Scientist: The target is a type II toxin-antitoxin system RelE/ParE family toxin from Thomasclavelia ramosa: MYMEESKYKVVITDQANEDIENILDYIDRNFYNPDINEKLVSMLETQVKTLSLFPEINRVRLVRKERDIRVAMLMNYLICYYIDYEKNTVNIIRVFHELEDYEYKLVVH

The starting nanobody, numbered sequentially like the target, is: QVQLQESGGGLVQAGGSLRLSCTASGRRISLFEVGWFRQAPGKEREFVATVYGSGDSTDYADSVKGRFTISRDNAKNTVYLQMNSLKPEDTAVYYCAAGGILPTTEPSDFDYWGQGTQVTVSS

In silico complex, binder last:
């Protein structure tokens, strides 16, 4: 049995929660298929679980305000996050569509 | 922002039943763990029950297991706590709380709280 040495609390900021809600609203209004929303929520749960155990699994993509920003995939969306080693938290700050220019759009703080 | 509103509290005789409701606004409850905590006078707030995840997984405090059932209706954005076989020691203010998508039983990990609803079980 493999024992995990550390576990991080995953915090989804208000802005990231709004991004997720807007994505789900868009899907609800445009595809009329609740299975897509259920799959997205299930995959989000899986990604959050993975990040809580292996927060460094995704490489650093850019630096903003001295924070190392990492990106995890969620279907065709990108979860932008950083690790706070002092608080043992993973902070999900934005969720963008993969075709958006997240490097241009990402503002920390 | 998530706002939680409890309802369904009241006075009930021992052995009776009560159903609490917690309706959320602002966010989909499918993105949260939603749980019930309770606090009796002079005691710390204690975990009662929670529902979480895409499969509606549940967890219960040992003191209520078999008597209480938590469920949720995502279409109504509402979580229910069905309380059966009530005992005087169940008397407390019951709070609905919402946390992250992963489960926890620690009150400090829940970011959003309702104002509470009183449940009083008389003998």
């Amino acid at each position: 049995m493999y024992m995990e040495e550390s576990k991080y609390k995953v915090v989804i900021t208000d802005q990231a929660n709004e991004d997720i809600e807007n994505i789900l609203d868009y899907i609800d209004r445009n595809f009329y298929n609740p299975d897509i929303n259920e799959k997205l929520v299930s995959m989000l749960e899986t990604q959050v679980k993975t990040l809580s155990l292996f927060p460094e699994i995704n490489r650093v993509r850019l630096v903003r305000k001295e924070r190392d920003i990492r990106v995890a995939m969620l279907m065709n969306y990108l979860i932008c996050y950083y690790i706070d080693y002092e608080k043992n938290t993973v902070n999900i700050i934005r969720v963008f569509h993969e075709l958006e220019d997240y490097e241009y759009k990402l503002v920390v703080h | 922002q998530v706002q939680l509103q409890e309802s369904g509290g009241g006075l009930v005789q021992a052995g009776g039943s009560l159903r609490l409701s917690c309706t959320a606004s602002g966010r989909r409850i499918s993105l949260f763990e939603v749980g019930w905590f309770r606090q009796a006078p002079g005691k710390e707030r204690e975990f009662v029950a929670t529902v979480y995840g895409s499969g509606d997984s549940t967890d219960y405090a040992d003191s209520v297991k078999g008597r209480f059932t938590i469920s949720r209706d995502n279409a109504k954005n509402t979580v229910y706590l069905q309380m059966n076989s009530l005992k005087p020691e169940d008397t407390a203010v019951y709070y609905c709380a919402a946390g992250g998508i992963l489960p926890t039983t620690e009150p400090s990990d829940f970011d959003y709280w309702g104002q509470g609803t009183q449940v009083t079980v008389s003998s």

Colleague: All structures and effects here are predictions, not measurements, and real binding may differ.

Scientist: Should I expect I101R to leave binding intact, or change it?

Colleague: Expect a large change for the worse. Ile101 in CDR3 rests against the target's Leu44, Glu45 and Val48. With arginine, no reliable pose emerges, perhaps because charge suits this largely nonpolar patch poorly.

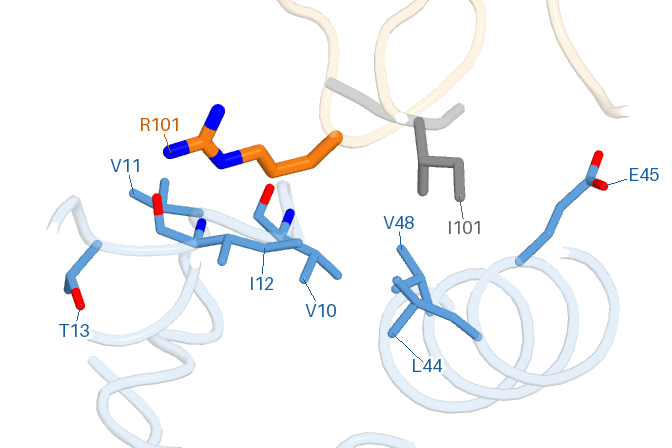
I101R overlaid on the baseline pose near target Leu44, Glu45 and Val48, with the old side chain gray, the new orange and target residues blue. Throughout, dashed lines are the polar contacts of just the one model drawn; a bond that most other predictions lack is treated as absent in the text.

Scientist: Up, down, or flat: predicted binding after S54R?

Colleague: Far down. Ser54 in CDR2 touches the target's Ser42 and hydrogen-bonds to Glu45. Arginine could in principle pair with that glutamate, yet the complex becomes uncertain, suggesting limited room.

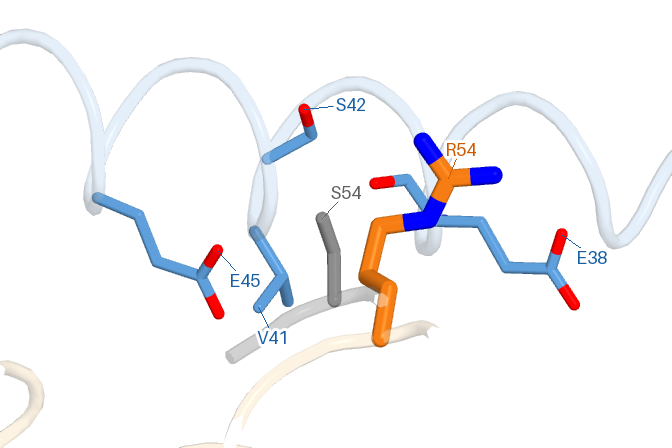
S54R near target Ser42 and Glu45.

Scientist: What does S30G+G53R+D109N do to predicted binding?

Colleague: It weakens it greatly, leaving no dependable pose. The binder's Ser30 and Gly53 only graze target Val41 and Glu45, respectively, while Asp109 in CDR3 forms a salt bridge with target Lys9. Asparagine lacks that charge, but the blame cannot be apportioned.

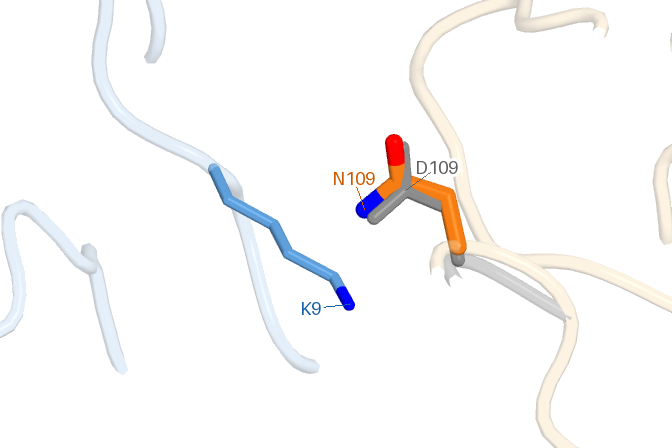
D109N overlaid on the baseline pose beside target Lys9.

Scientist: If R28M were made, would you predict a stronger or weaker binder?

Colleague: Much weaker. Arg28 in CDR1 lies against the target's Leu24 and forms salt bridges with Glu21, Asp25 and Asp28. Methionine keeps a long chain but loses the charge, which probably explains why no convincing pose remains.

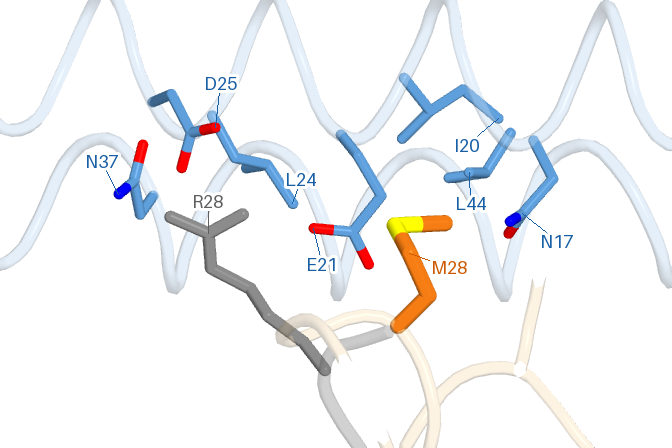
R28M near target Glu21, Leu24 and Asp25.

Scientist: Does S54Y weaken predicted binding?

Colleague: Yes, severely. Tyrosine retains a hydroxyl, but the binder's placement becomes unreliable. As with arginine, bulk seems unwelcome where serine meets the target's Glu45.

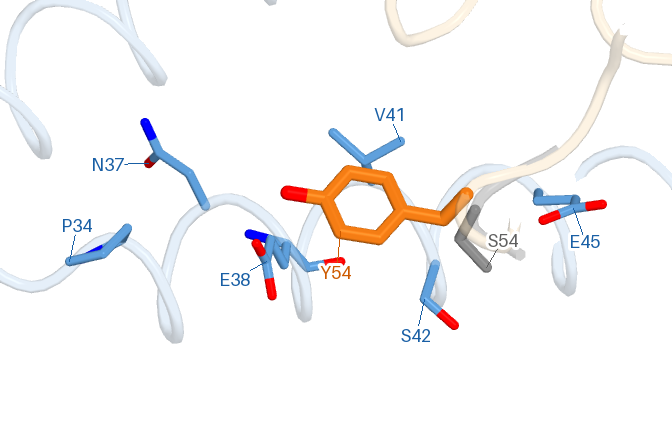
S54Y overlaid on the baseline pose near target Ser42 and Glu45.

Scientist: Should I expect G53F to change binding?

Colleague: Yes, expect it to be far worse, with no settled pose. Gly53 in CDR2 just brushes the target's Glu45. A ring may crowd the helix there, or the loop may need glycine's flexibility.

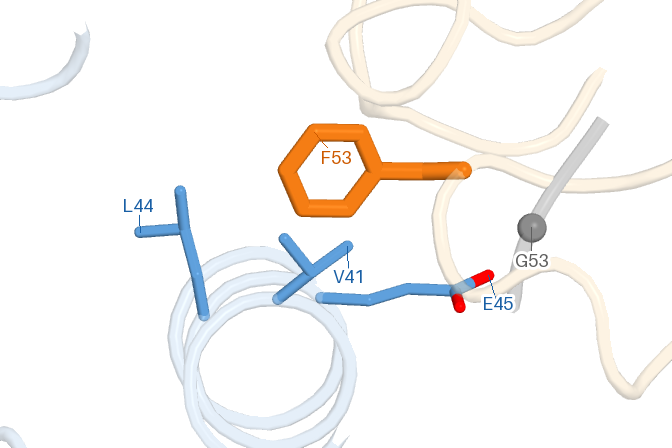
G53F near target Val41, Leu44 and Glu45.

Scientist: Is predicted binding up, down, or flat after R28P?

Colleague: Sharply down, and the pose is uncertain. Like methionine, proline cannot supply arginine's salt bridges to the target's acidic patch. It also restricts a backbone that hydrogen-bonds to target Glu21.

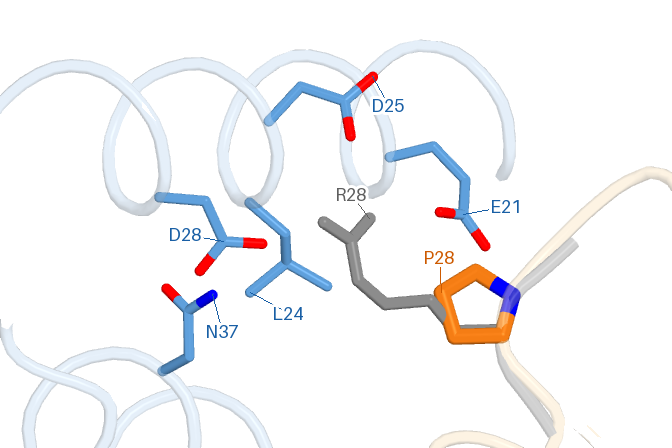
R28P overlaid on the baseline pose near target Glu21, Asp25 and Asp28.

Scientist: What does D56G do to predicted binding?

Colleague: It strengthens it, and this variant becomes the baseline. Neither aspartate nor glycine at this CDR2 position makes lasting contact with the target, so the contacts do not explain the gain.

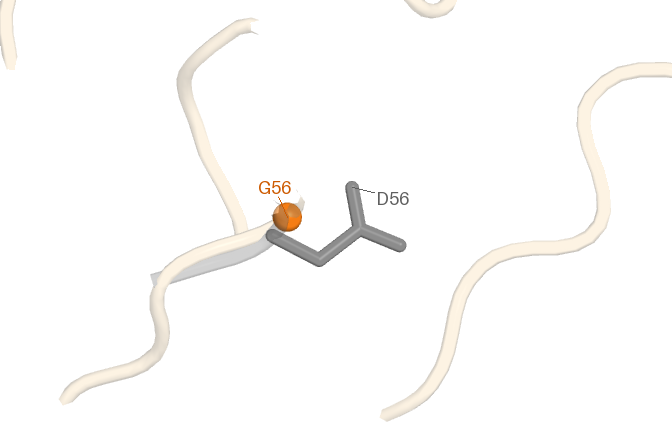
D56G, with no target residue close enough to draw.

Scientist: Would I101T make a stronger or weaker predicted binder?

Colleague: Far weaker, with no trustworthy pose. Threonine is branched like isoleucine, but smaller and polar. Taken with the arginine variant, this suggests that the target's Leu44 and Val48 prefer a hydrophobic partner.

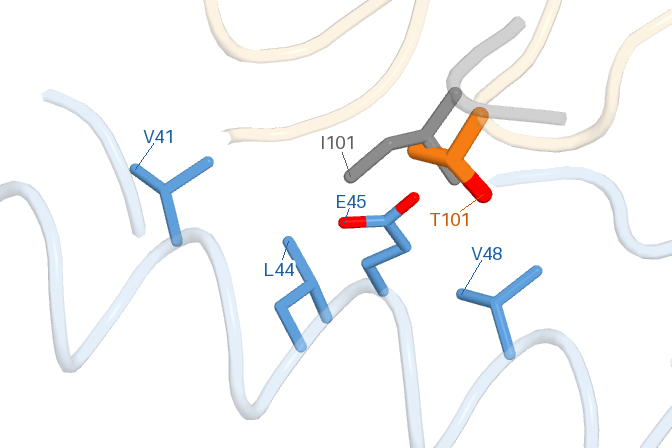
I101T near target Leu44, Glu45 and Val48.

Scientist: Does R27P+L31I+D109G weaken predicted binding?

Colleague: Yes, greatly, and the pose becomes doubtful. In the baseline, Arg27 hydrogen-bonds to target Asn17, Leu31 nestles against target Ile20, Glu21, Leu24 and Val41, and Asp109 pairs with target Lys9. Losing either polar interaction or reshaping the leucine could be responsible.

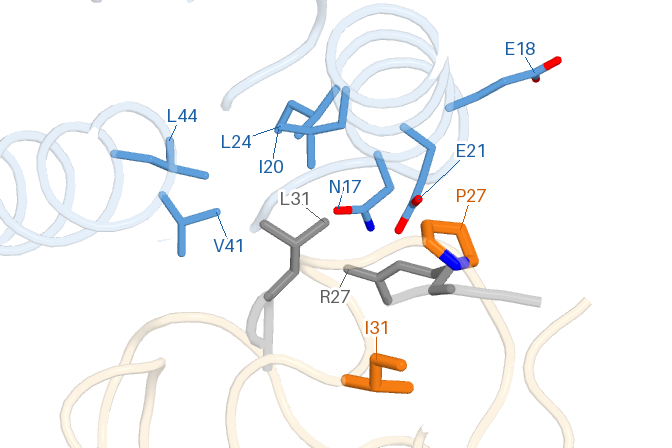
R27P and L31I overlaid on the baseline pose near target Asn17, Ile20 and Leu24.

Scientist: Should I expect G100L to leave binding intact, or change it?

Colleague: Expect a change for the better, so it carries forward. Gly100 in CDR3 has no persistent contact, whereas leucine leans on the target's Ile12 and Asn17 and forms a backbone-to-backbone hydrogen bond with Ile12, plausibly anchoring the loop to that strand.

The pose also shifts. The binder's Tyr52 now meets target Glu45 and Val48, and its Ser57 backbone bonds to Glu45. Its Arg27, Leu31 and Ser54 lose packing against target Asn17, Val41 and Ser42, respectively.

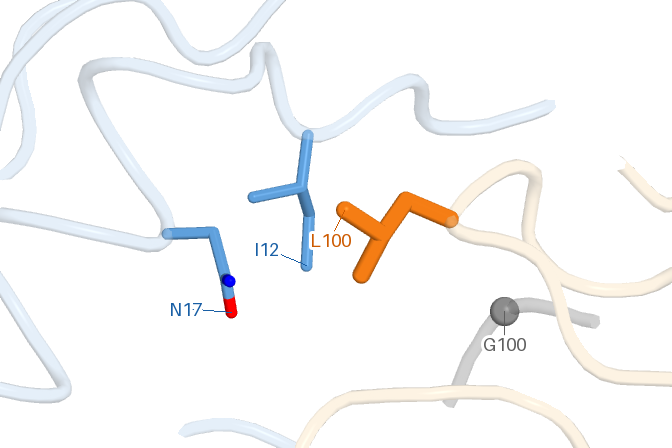
G100L beside target Ile12 and Asn17.

Scientist: Up, down, or flat for predicted binding with P103E?

Colleague: Down, by a lot. Pro103 in CDR3 only skims the target's Lys9. Glutamate gains a salt bridge to target Lys7, and some other contacts appear, but the binder's Leu100 loses its packing against Ile12 and its Ser57 loses hydrogen bonds to Glu45. Those losses apparently outweigh the gains.

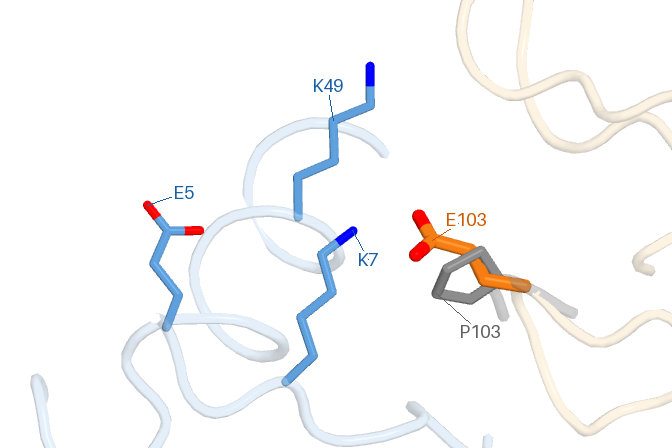
P103E near target Lys7 and Lys49.

Scientist: What does Y52F+S54G+S57T do to predicted binding?

Colleague: It strengthens it, giving a new baseline. In CDR2, Phe52 keeps tyrosine's contacts with target Glu45 and Val48 and adds Leu44, a sensible neighbor for a nonpolar ring. Gly54 preserves the backbone hydrogen bond to Glu45. Thr57 retains serine's bonds to target Glu45 and Lys49 while adding packing against Lys49.

The backbones of binder Leu31 and Gly56 also gain bonds to target Asn17 and Glu45, respectively, though binder Leu102 leaves Ile12. No single substitution can take the credit.

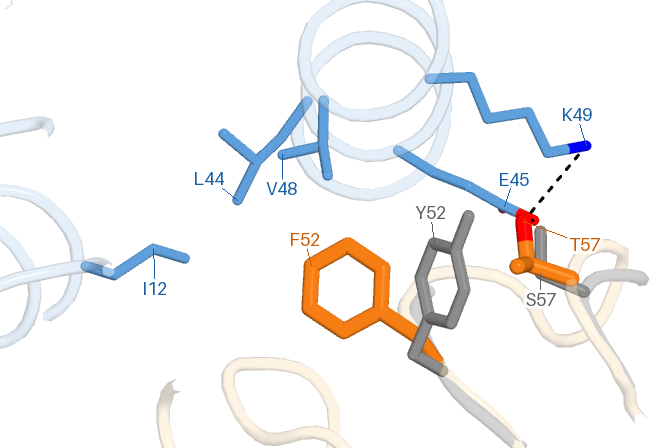
Y52F and S57T near target Leu44, Glu45, Val48 and Lys49.

Scientist: With L31E, would you predict a stronger or weaker binder?

Colleague: Much weaker, without a credible pose. Leu31 in CDR1 covers the target's Ile20, Glu21 and Leu24. Glutamate would put negative charge against nonpolar side chains and beside another acid, a likely mismatch.

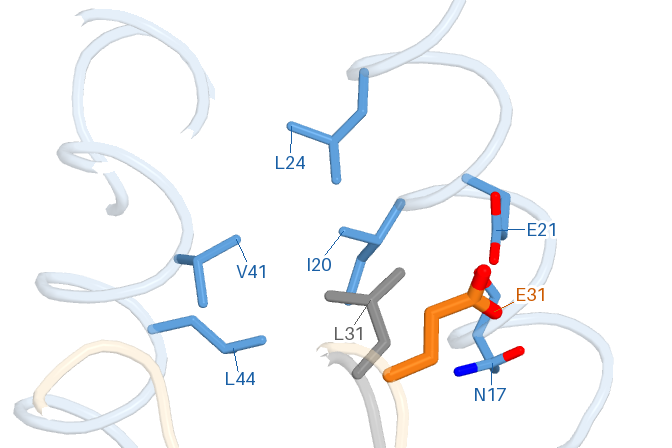
L31E overlaid on the baseline pose near target Ile20, Glu21 and Leu24.

Scientist: Does T104I weaken predicted binding?

Colleague: Yes, substantially. Thr104 in CDR3 has only slight contact with target Lys9, and isoleucine makes no consistent contact. Elsewhere, binder Arg28 and Leu31 lose hydrogen bonds to target Glu21 and Asn17, respectively, and Phe52 loses touch with Leu44. The local contacts do not explain these distant losses.

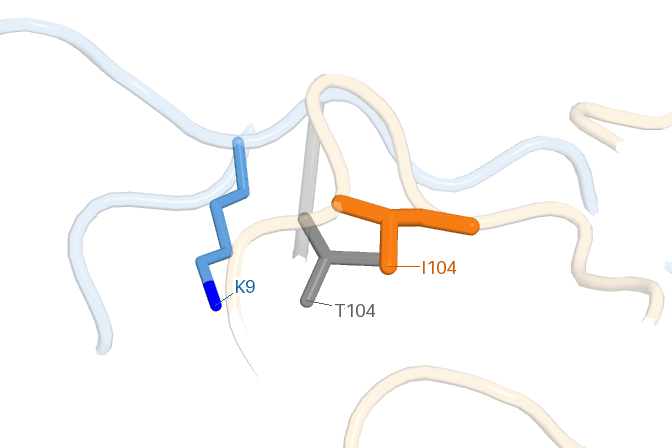
T104I beside target Lys9.

Scientist: Should I expect G56D to leave binding intact, or change it?

Colleague: Expect it to stay about intact, so the baseline keeps glycine. The restored aspartate preserves the backbone bond to target Glu45, although their like charges sit close, and binder Arg27 loses a salt bridge to target Asp14. Glycine's earlier advantage seems to depend on context.

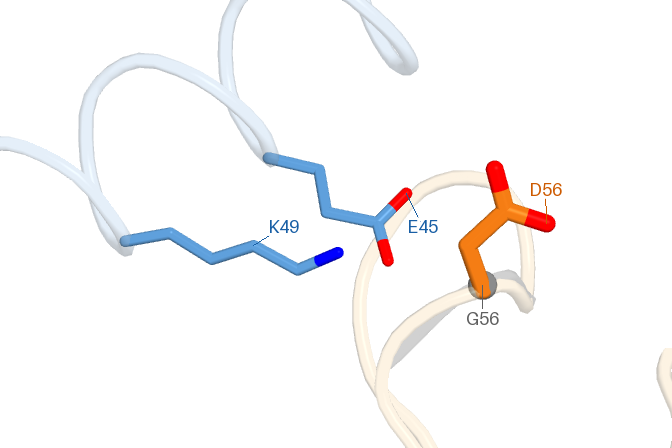
G56D near target Glu45 and Lys49.

Scientist: Up, down, or flat: predicted binding after G56R+L100N+P103L?

Colleague: Flat, and the baseline stands. Arg56 adds a salt bridge to target Glu45 and hydrogen bonds to Ser42 and Thr46, but approaches the positive Lys49. Asn100 keeps the backbone bond to target Ile12, trading leucine's packing for another hydrogen bond. Leu103 reaches target Val48.

Meanwhile, binder Leu102 gains packing, while Arg27, Leu31 and Thr57 each give up a polar interaction. Gains and losses may simply cancel.

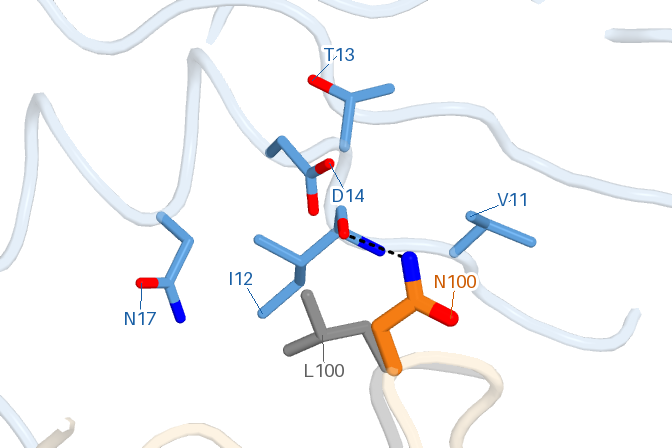
L100N near target Ile12 and Asn17.

Scientist: Which design comes out best overall?

Colleague: The one carrying Y52F+S54G+D56G+S57T+G100L, with a confident modelled interface and far better predicted binding than the start: QVQLQESGGGLVQAGGSLRLSCTASGRRISLFEVGWFRQAPGKEREFVATVFGGGGTTDYADSVKGRFTISRDNAKNTVYLQMNSLKPEDTAVYYCAAGLILPTTEPSDFDYWGQGTQVTVSS

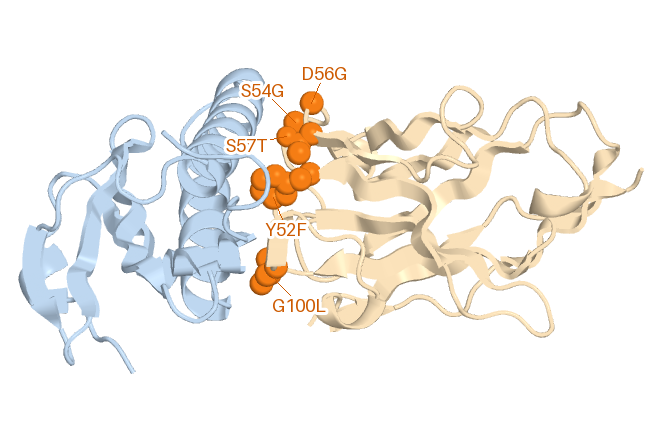
The final complex, with the target pale blue, the binder pale orange and side chains that differ from the start as orange spheres.

Scientist: What does this target want from a binder?

Colleague: In CDR1, the predictions favor positive charge at 28 for the target's Glu21, Asp25 and Asp28, and leucine at 31 for its Ile20 and Leu24. In CDR2, they favor a combination of a nonpolar ring at 52 against target Leu44 and Val48, small residues at 53 and 54, and threonine at 57 bonding to target Glu45 and Lys49. Position 56 is more tolerant.

In CDR3, they favor Leu100 and Leu102 pairing their backbones with the target strand at Ile12 and Val10. Hydrophobic Ile101 stays, now against target Lys9 and Val11, though its substitutions all precede the pose shift. Asp109 keeps its bridge to Lys9, but is never tested alone.

The predictions argue against bulk at binder positions 53 and 54, polar residues at 31 and 101, removing the charge at 28, and glutamate at 103 or isoleucine at 104, where seemingly peripheral substitutions cost contacts elsewhere.